# A nanobody against chorismate mutase, side chain by side chain

Our target was a chorismate mutase from Gammaproteobacteria: MTSENPLLALRDKISALDEELLVLLAKRRALAIEVGQAKLLSHRPVRDIDRERALLDRLIHLGKAHHLDAHYITRLFQLIIEDSVLTQQALLQQHLNNTPPSFGTHCVSWAERLLFSSRGAPVCRTSF

Our starting binder was a nanobody of 118 residues: QVQLVESGGGLVQAGGSLRLSCVVSGSIKNYYAMGWYRQAPGKQRELVAAISREGNTGYVDSVKGRFTISKDNAKKTVYLQMNSLKPEDTADYFCNLVIDAGGLEFVWGQGTQVTVSS

A model of the two together, with the target as the first chain:
């Protein structure tokens, strides 16, 4: 092995950083599951557009302090946040698959409302 | 393949206590969380308590301060300590595991009955 090629050394450093980024992204996804379970326990919706916007605004501000432009942070964290939402939606879908609607005159379950809350009001249905 | 076996249910007077156990057999390397659900007659199954791999806990409001979820990683066991039991806590209690198996999947135990008499 030679160390005369500084480009190879820089590529090794980038590769090490990429691995650290993947570890952090995996940890962030695991936390998204914890948040999803907290939402199930408190009957809160998965999508919270105001919260997502506020988080993105905060990240843009923090990125500025690290010399990362708003456009870069926006594109990067929109992907990361969407992964968290999709992960929480998958958790909620598993919950719905294992908690079928009860009989009687009732609104749709709170879990169904949480999955579709960004789309409107609760839906009641009559069951026999 | 992962299996969950609950134990510790039974009949108890209101105000009493019970401790549920859930033993996990098989590999649990790719799991996110464990939890307890309950289902009263004619009702939908509801999440009662959850515990993450890191030990963070959460509870539904109706049991906060009365129920405690915990785990023992060495014994592959999750527990639900239920204090100050009320008749409305009467239900089948199911242990739950959230795993990554190419996507999110739930694993369930067979349940253990808890009956709280007034």
């Amino acid at each position: 092995m030679t160390s005369e090629n500084p480009l190879l050394a820089l590529r090794d450093k980038i590769s090490a950083l990429d691995e650290e980024l993947l570890v952090l992204l995996a940890k962030r996804r695991a936390l998204a599951i914890e948040v999803g379970q907290a939402k199930l326990l408190s009957h809160r919706p998965v999508r919270d557009i105001d919260r997502e916007r506020a988080l993105l605004d905060r990240l843009i501000h923090l990125g500025k302090a690290h010399h990362l432009d708003a456009h870069y942070i926006t594109r990067l964290f929109q992907l990361i946040i969407e992964d968290s939402v999709l992960t929480q939606q998958a958790l909620l879908q598993q919950h719905l698959n294992n908690t079928p609607p009860s009989f009687g005159t009732h609104c749709v379950s709170w879990a169904e409302r949480l999955l579709f809350s960004s789309r409107g009001a609760p839906v009641c249905r009559t069951s026999f | 393949q992962v299996q969950l076996v609950e134990s510790g249910g039974g009949l108890v007077q209101a105000g009493g206590s019970l401790r549920l156990s859930c033993v996990v057999s098989g590999s649990i390397k790719n799991y996110y969380a464990m939890g307890w659900y309950r289902q009263a007659p004619g009702k939908q199954r509801e999440l009662v308590a959850a515990i993450s791999r890191e030990g963070n806990t959460g509870y539904v409001d109706s049991v906060k301060g009365r129920f405690t979820i915990s785990k023992d990683n060495a014994k592959k066991t999750v527990y639900l300590q239920m204090n100050s039991l009320k008749p409305e806590d009467t239900a089948d209690y199911f242990c739950n595991l959230v795993i990554d198996a190419g996507g999110l999947e739930f694993v369930w135990g067979q349940g253990t009955q808890v009956t709280v008499s007034s």

We number each chain sequentially, without an antibody numbering scheme. All structures and binding effects here were computed, and experiments might tell a different story.

Let's begin with the site. On the target, it comprised a helical stretch from Arg29 to Leu41, another from Thr87 to Asn98, and the loop from Thr99 to Ser102. The nanobody's CDR1 and CDR2 lay against the first stretch and its CDR3 mainly against the second, while framework residues reached both helices and the loop. Each mutant was compared with the best design up to that point, which we'll call the reference.

## CDR2 and CDR3 on the helices

When introduced into the starting binder, S52R was predicted to impair binding severely. Ser52, in CDR2, had rested against the target's Glu34, so a positive charge might have seemed a natural partner. But the mutant had no reliable pose. Perhaps the long arginine could not be accommodated there, though we had no contacts with which to check that.

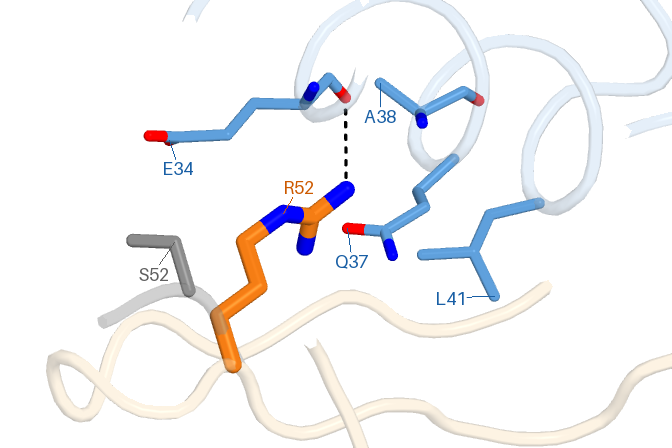
S52R near the target's Glu34, Gln37, Ala38 and Leu41, with the old side chain in gray, the new one in orange and target residues in blue. These views use one predicted model apiece and draw its polar contacts as dashes; the text follows the consensus of the predictions, so the two can differ.

With S52V and F106L present, the binder's modelled hold loosened sharply. Valine removed the hydroxyl beside the target's Glu34. Leucine replaced a CDR3 ring that had lain against the target's Leu91, Gln94 and His95, at a residue whose backbone hydrogen-bonded to Gln94. Again the binder could not be placed with confidence, and this mutant could not tell us which substitution was responsible.

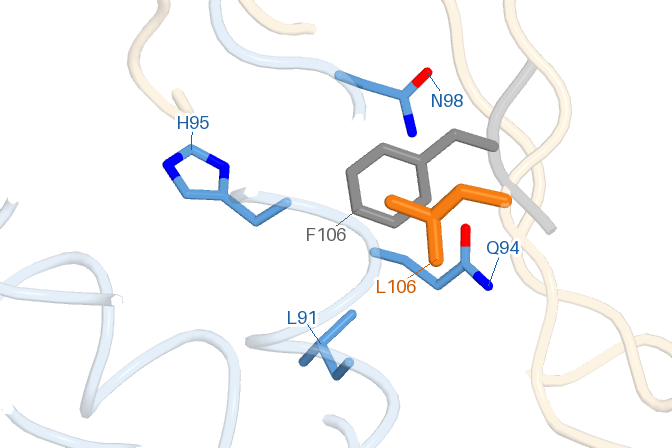
F106L with the target's Leu91, Gln94, His95 and Asn98.

## CDR3 around the target's Gln94

Between L104I and the reference, the advantage in predicted binding went to the mutant. Leu104 had touched the target's Ile33, Ala90, Leu91 and Gln94, bridging the helices. Isoleucine kept the hydrophobic partners and the backbone hydrogen bond to Gln94, while giving up the packing against Gln94. So the contacts alone did not explain the gain. Isoleucine branches closer to the backbone, which may have suited this greasy patch or steadied the loop. This mutant became the reference.

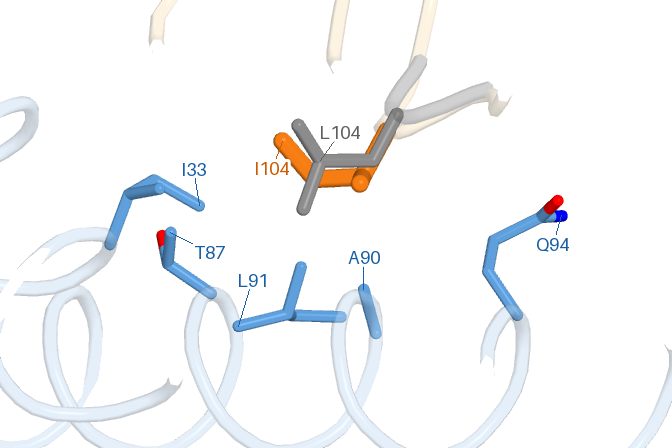
L104I among the target's Ile33, Thr87, Ala90, Leu91 and Gln94.

The computed affinity of the E105Q mutant came out about even with the reference. The binder's Glu105 had only grazed the target's Gln94, and glutamine did the same. Removing this negative charge apparently mattered little, and we kept glutamate.

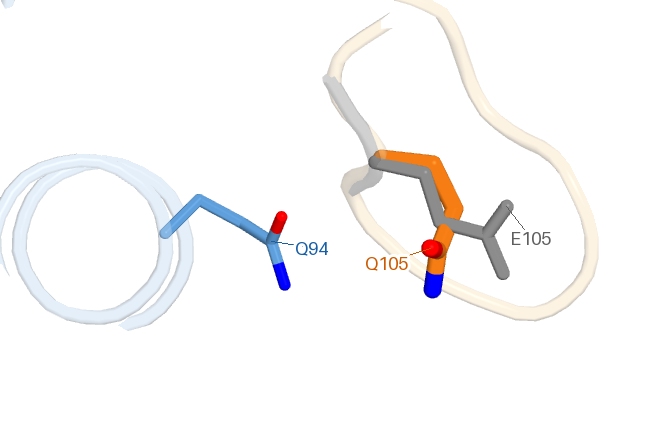
E105Q beside the target's Gln94.

Introduced alone, F106L impaired predicted binding. Leucine still touched the target's Gln94, but lost Leu91, His95 and the backbone hydrogen bond. The framework's contacts changed too: Tyr37 lost its packing on the target's Thr99, and Gln44 its hydrogen bond to that residue's backbone. The binder gained contacts with the target's Gln37, Thr87 and Pro100, evidently without making up the difference. We can infer that the broad, flat ring covered this helix in a way leucine could not, and Phe106 stayed.

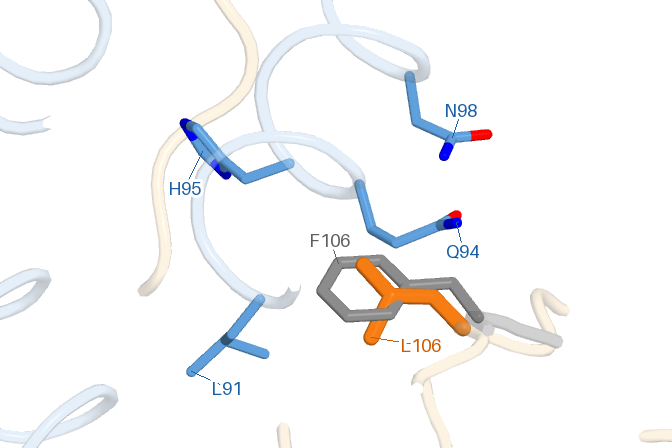
F106L against the target's Leu91, Gln94, His95 and Asn98.

## The loops facing the two helices

With S52H in place, the binder's predicted hold stayed about the same. Histidine kept serine's contact with the target's Glu34, reached Ala30, and hydrogen-bonded to the Ala30 backbone. Notice that extra contacts brought no clear benefit. Notice also that a ring fitted here, so bulk alone could not explain the arginine result. The reference kept serine.

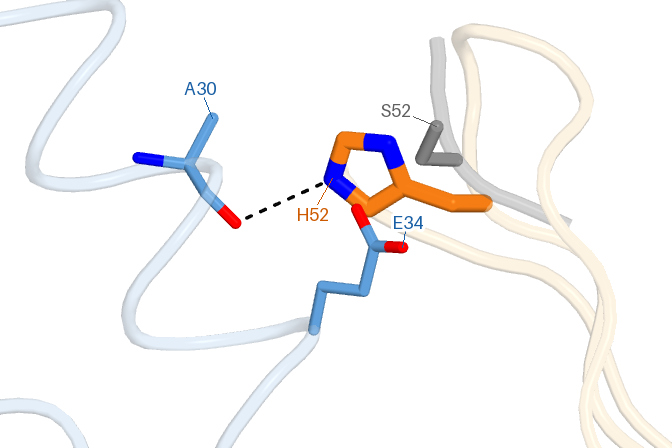
S52H with the target's Ala30 and Glu34.

Setting Y32L and Y59R together against the reference, the prediction favored the reference. In CDR1, Tyr32 had covered the target's Ala30 and Ile33, whereas leucine reached only Ile33. Binder position 59 barely met the target's Leu41 as either tyrosine or arginine. Farther away, the binder's Phe106 lost its backbone hydrogen bond to Gln94. Reduced coverage by CDR1 was a plausible cause, although the substitutions were not separated.

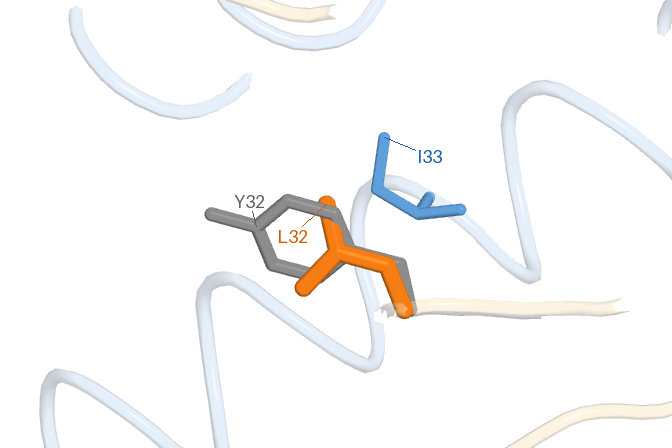
Y32L beside the target's Ile33, with the old binder laid onto the new pose.

The modelled affinity of the mutant carrying Y32I and F106Q came out far behind. It gave up the aromatic ring over the target's Ala30 and Ile33, and put a polar amide in place of the ring over Leu91 and His95. No trustworthy pose emerged. Losing aromatic packing on both helices may have been too much, but we could not divide the cost.

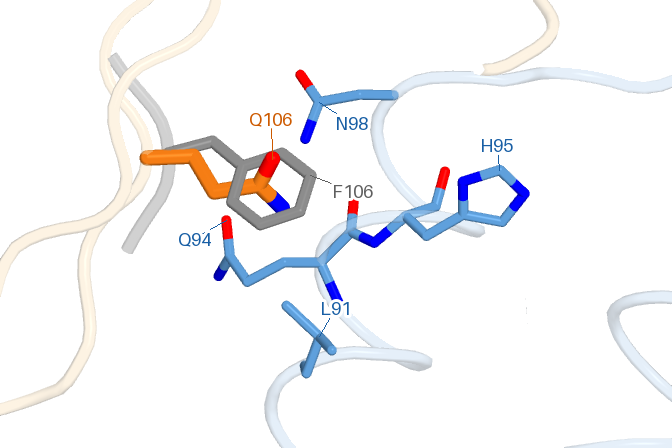
F106Q near the target's Leu91, Gln94, His95 and Asn98, with the mutant laid onto the reference's pose.

Introducing Y59P with F106V was predicted to impair binding greatly, and the model did not settle on a convincing complex. The binder's Tyr59 had hardly touched the target, but proline restricts the backbone and could have disturbed the nanobody itself. Valine at 106 offered even less surface than leucine to the target's Leu91 and His95. Either could have contributed.

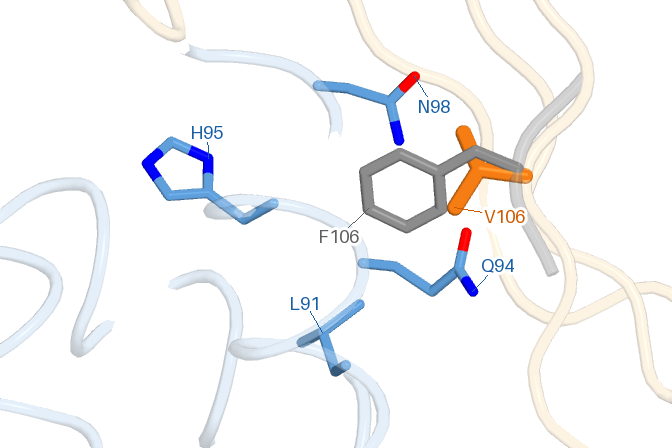
F106V near the target's Leu91, Gln94, His95 and Asn98, with the mutant laid onto the reference's pose.

With A33S and I104L present, the computed hold loosened. The binder's Ala33 had only brushed the target's Gln37, and serine made a hydrogen bond to it. Leucine at 104 regained its packing on the target's Gln94, while Phe106 lost its backbone hydrogen bond there. Because this undid an earlier gain, the return to leucine may have been enough to explain the result, and serine's own effect remained unknown. The L104I design was still our reference.

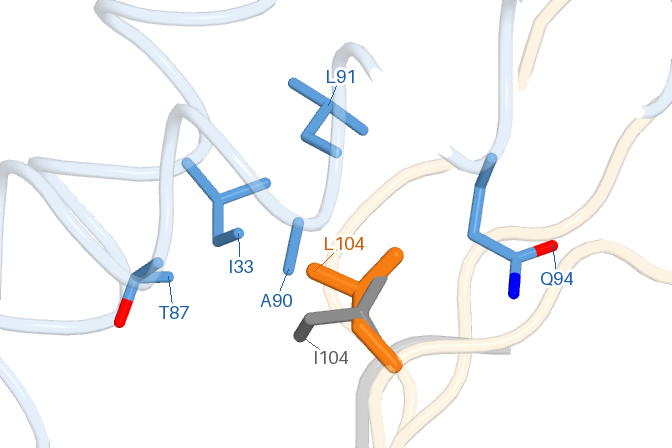
I104L among the target's Ile33, Thr87, Ala90, Leu91 and Gln94.

## The helix from Ala30 to Leu41 and its surroundings

G58S against the reference was essentially a tie in predicted binding. This CDR2 position barely reached the target's Leu41 before or after. A small polar side chain seemed to have little to do at that edge, and glycine stayed.

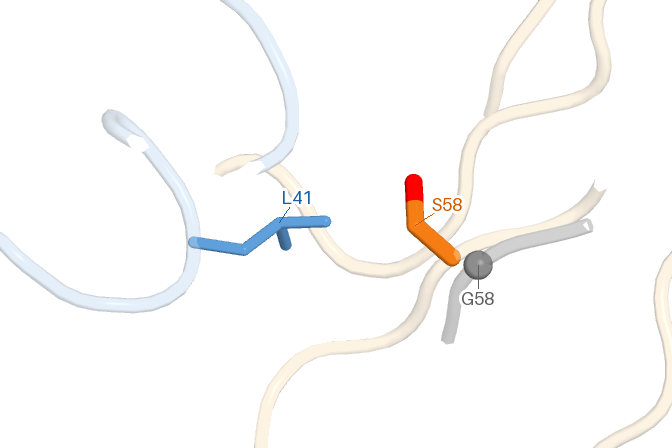
G58S beside the target's Leu41.

The expected affinity of the S52A mutant also came out about even. Alanine lay against the target's Glu34 just as serine had, which suggested that the hydroxyl was dispensable. The reference did not change.

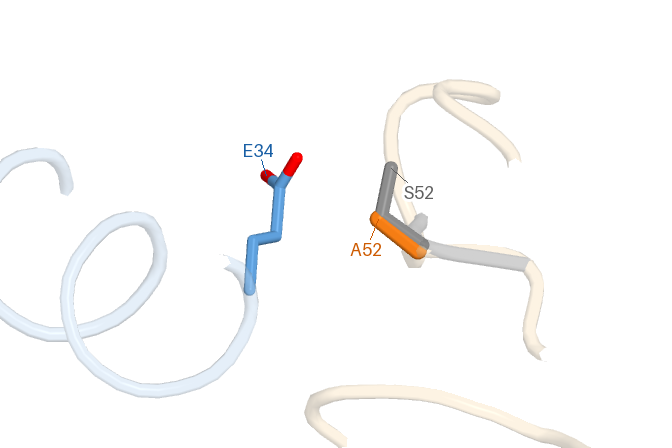
S52A against the target's Glu34.

When introduced together, N56R and E105K improved predicted binding. In CDR2, Asn56 had hydrogen-bonded to the target's Glu34, and arginine turned that into a salt bridge. Lysine at 105, like the glutamate before it, only skimmed the target's Gln94, while the binder's Ala50 picked up packing against Gln37.

The salt bridge was the likelier explanation, especially since the binder's own Glu54 put a like charge close to Glu34. Still, both substitutions made the binder more positive, and neither was tested alone. We carried both into the new reference.

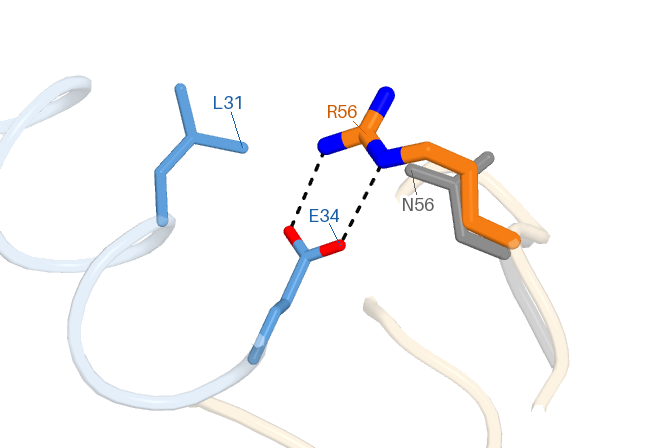
N56R with the target's Leu31 and Glu34.

With A33V and A50G added, the modelled hold tightened. Where Ala33 had scarcely reached the target's Gln37, valine packed against its Ile33, Glu34 and Gln37. Meanwhile, glycine at binder position 50 gave up alanine's packing on Gln37, leaving only slight contact with it and Leu41. The binder's Met34 gained a backbone hydrogen bond to Gln37, its Val60 met Leu41, and its Gln44 packed on Thr99.

One reading is that valine filled a gap while glycine made room, letting the helix settle more snugly. The credit belonged to the pair, and this mutant became the reference.

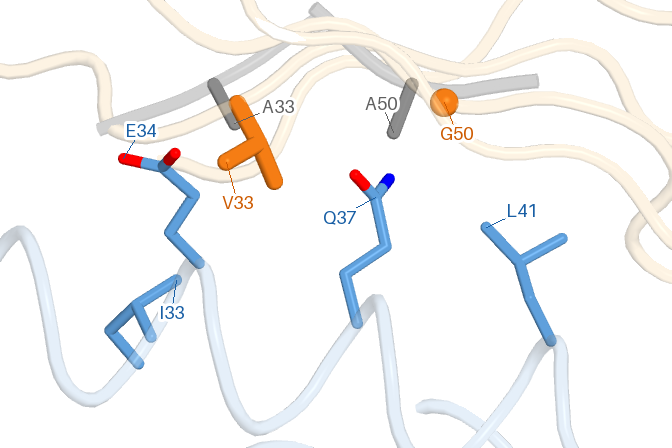
A33V and A50G with the target's Ile33, Glu34, Gln37 and Leu41.

## Both sides of the interface

Between the reference and the mutant with G58D and F106T, predicted binding favored the reference by a wide margin. Aspartate at 58 now packed on the target's Leu41, placing a charge beside a hydrophobic side chain. Phe106 had by this point spanned the target's Leu91, Gln94, His95 and Asn98, but threonine touched only Gln94 and lacked the backbone hydrogen bond. The framework lost contacts with the target's Thr99 and Pro100, despite new packing elsewhere on Gln37 and Thr87. The pattern resembled F106L, pointing toward the missing ring without clearing aspartate.

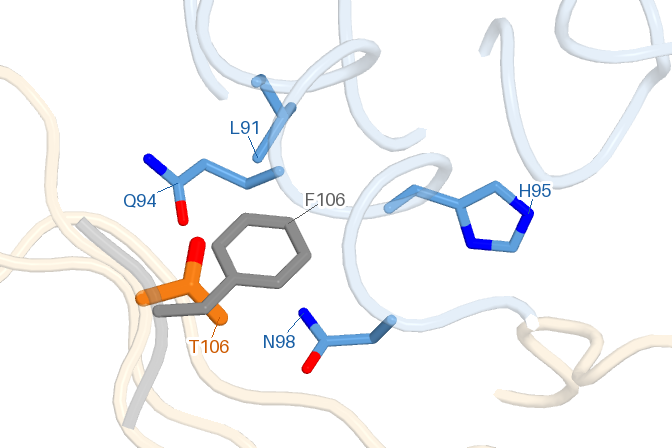
F106T with the target's Leu91, Gln94, His95 and Asn98.

The computed affinity of the mutant with Y32G and S52I came out far behind. Glycine made no lasting contact where Tyr32 had covered the target's Ala30 and Ile33. Isoleucine at 52 still touched the target's Glu34, but the binder's Arg56 lost its salt bridge. Val60 also left the target's Leu41, and Phe106 lost its backbone hydrogen bond to Gln94, although Ile104, which had lacked one in this reference, regained it. The missing ring, crowding near Glu34, or both could have unsettled the interface.

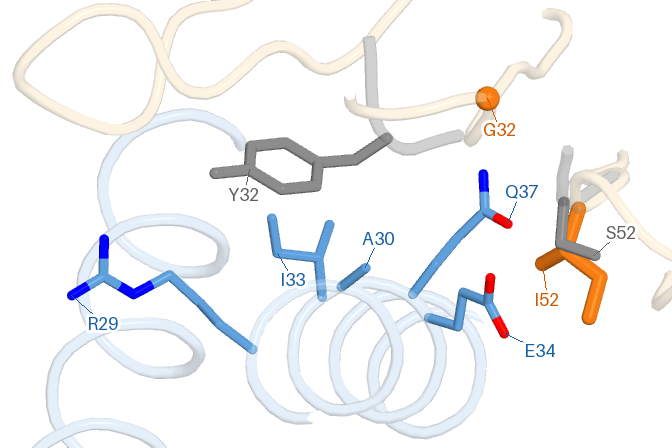
Y32G and S52I with the target's Arg29, Ala30, Ile33, Glu34 and Gln37.

## What this target wants from a binder

The best design overall carried A33V, A50G, N56R, L104I and E105K. It had a confidently modelled interface and was predicted to bind far better than the starting nanobody.

Here is its sequence: QVQLVESGGGLVQAGGSLRLSCVVSGSIKNYYVMGWYRQAPGKQRELVAGISREGRTGYVDSVKGRFTISKDNAKKTVYLQMNSLKPEDTADYFCNLVIDAGGIKFVWGQGTQVTVSS

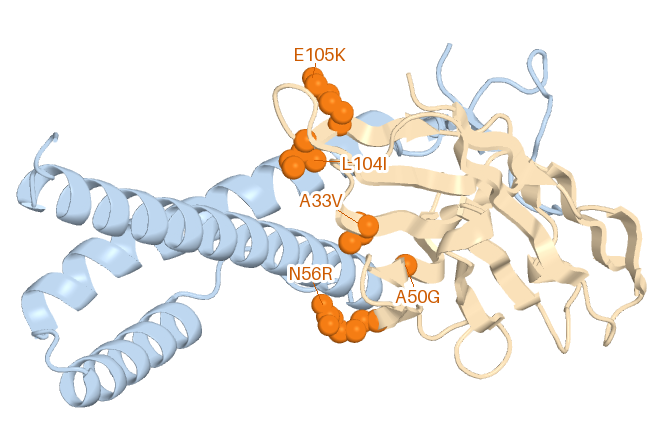
The final complex, with the target in pale blue, the binder in pale orange and side chains that differ from the start as orange spheres.

So what did the predictions favor? On the target's Leu91 to Asn98, they favored phenylalanine at binder position 106, since every mutant replacing it fell behind. Beside it, they preferred isoleucine to leucine at 104, bridging the target's Ile33, Ala90 and Leu91. Tyr32, over the target's Ala30 and Ile33, also looked worth keeping, although it was only ever changed alongside another residue.

Around the target's Glu34 and Gln37, they favored valine at binder position 33 paired with glycine at 50, and a positive arginine at 56, which arrived with Lys105. Position 52 accepted serine, alanine or histidine, while glutamine at 105 and serine at 58 made little difference. The framework's Tyr37, Gln44, Arg45, Leu47 and Trp108 supplied further contacts, but were never varied.

The predictions argued against smaller or polar replacements for the ring at 106 and against arginine at 52. They also counselled caution with valine or isoleucine at 52, aspartate at 58, and proline or arginine at 59, all seen only in losing pairs. Finally, placement seemed to matter as much as chemistry: arginine was unfavorable at 52, yet at 56 it paired with the very same target glutamate that position 52 faced.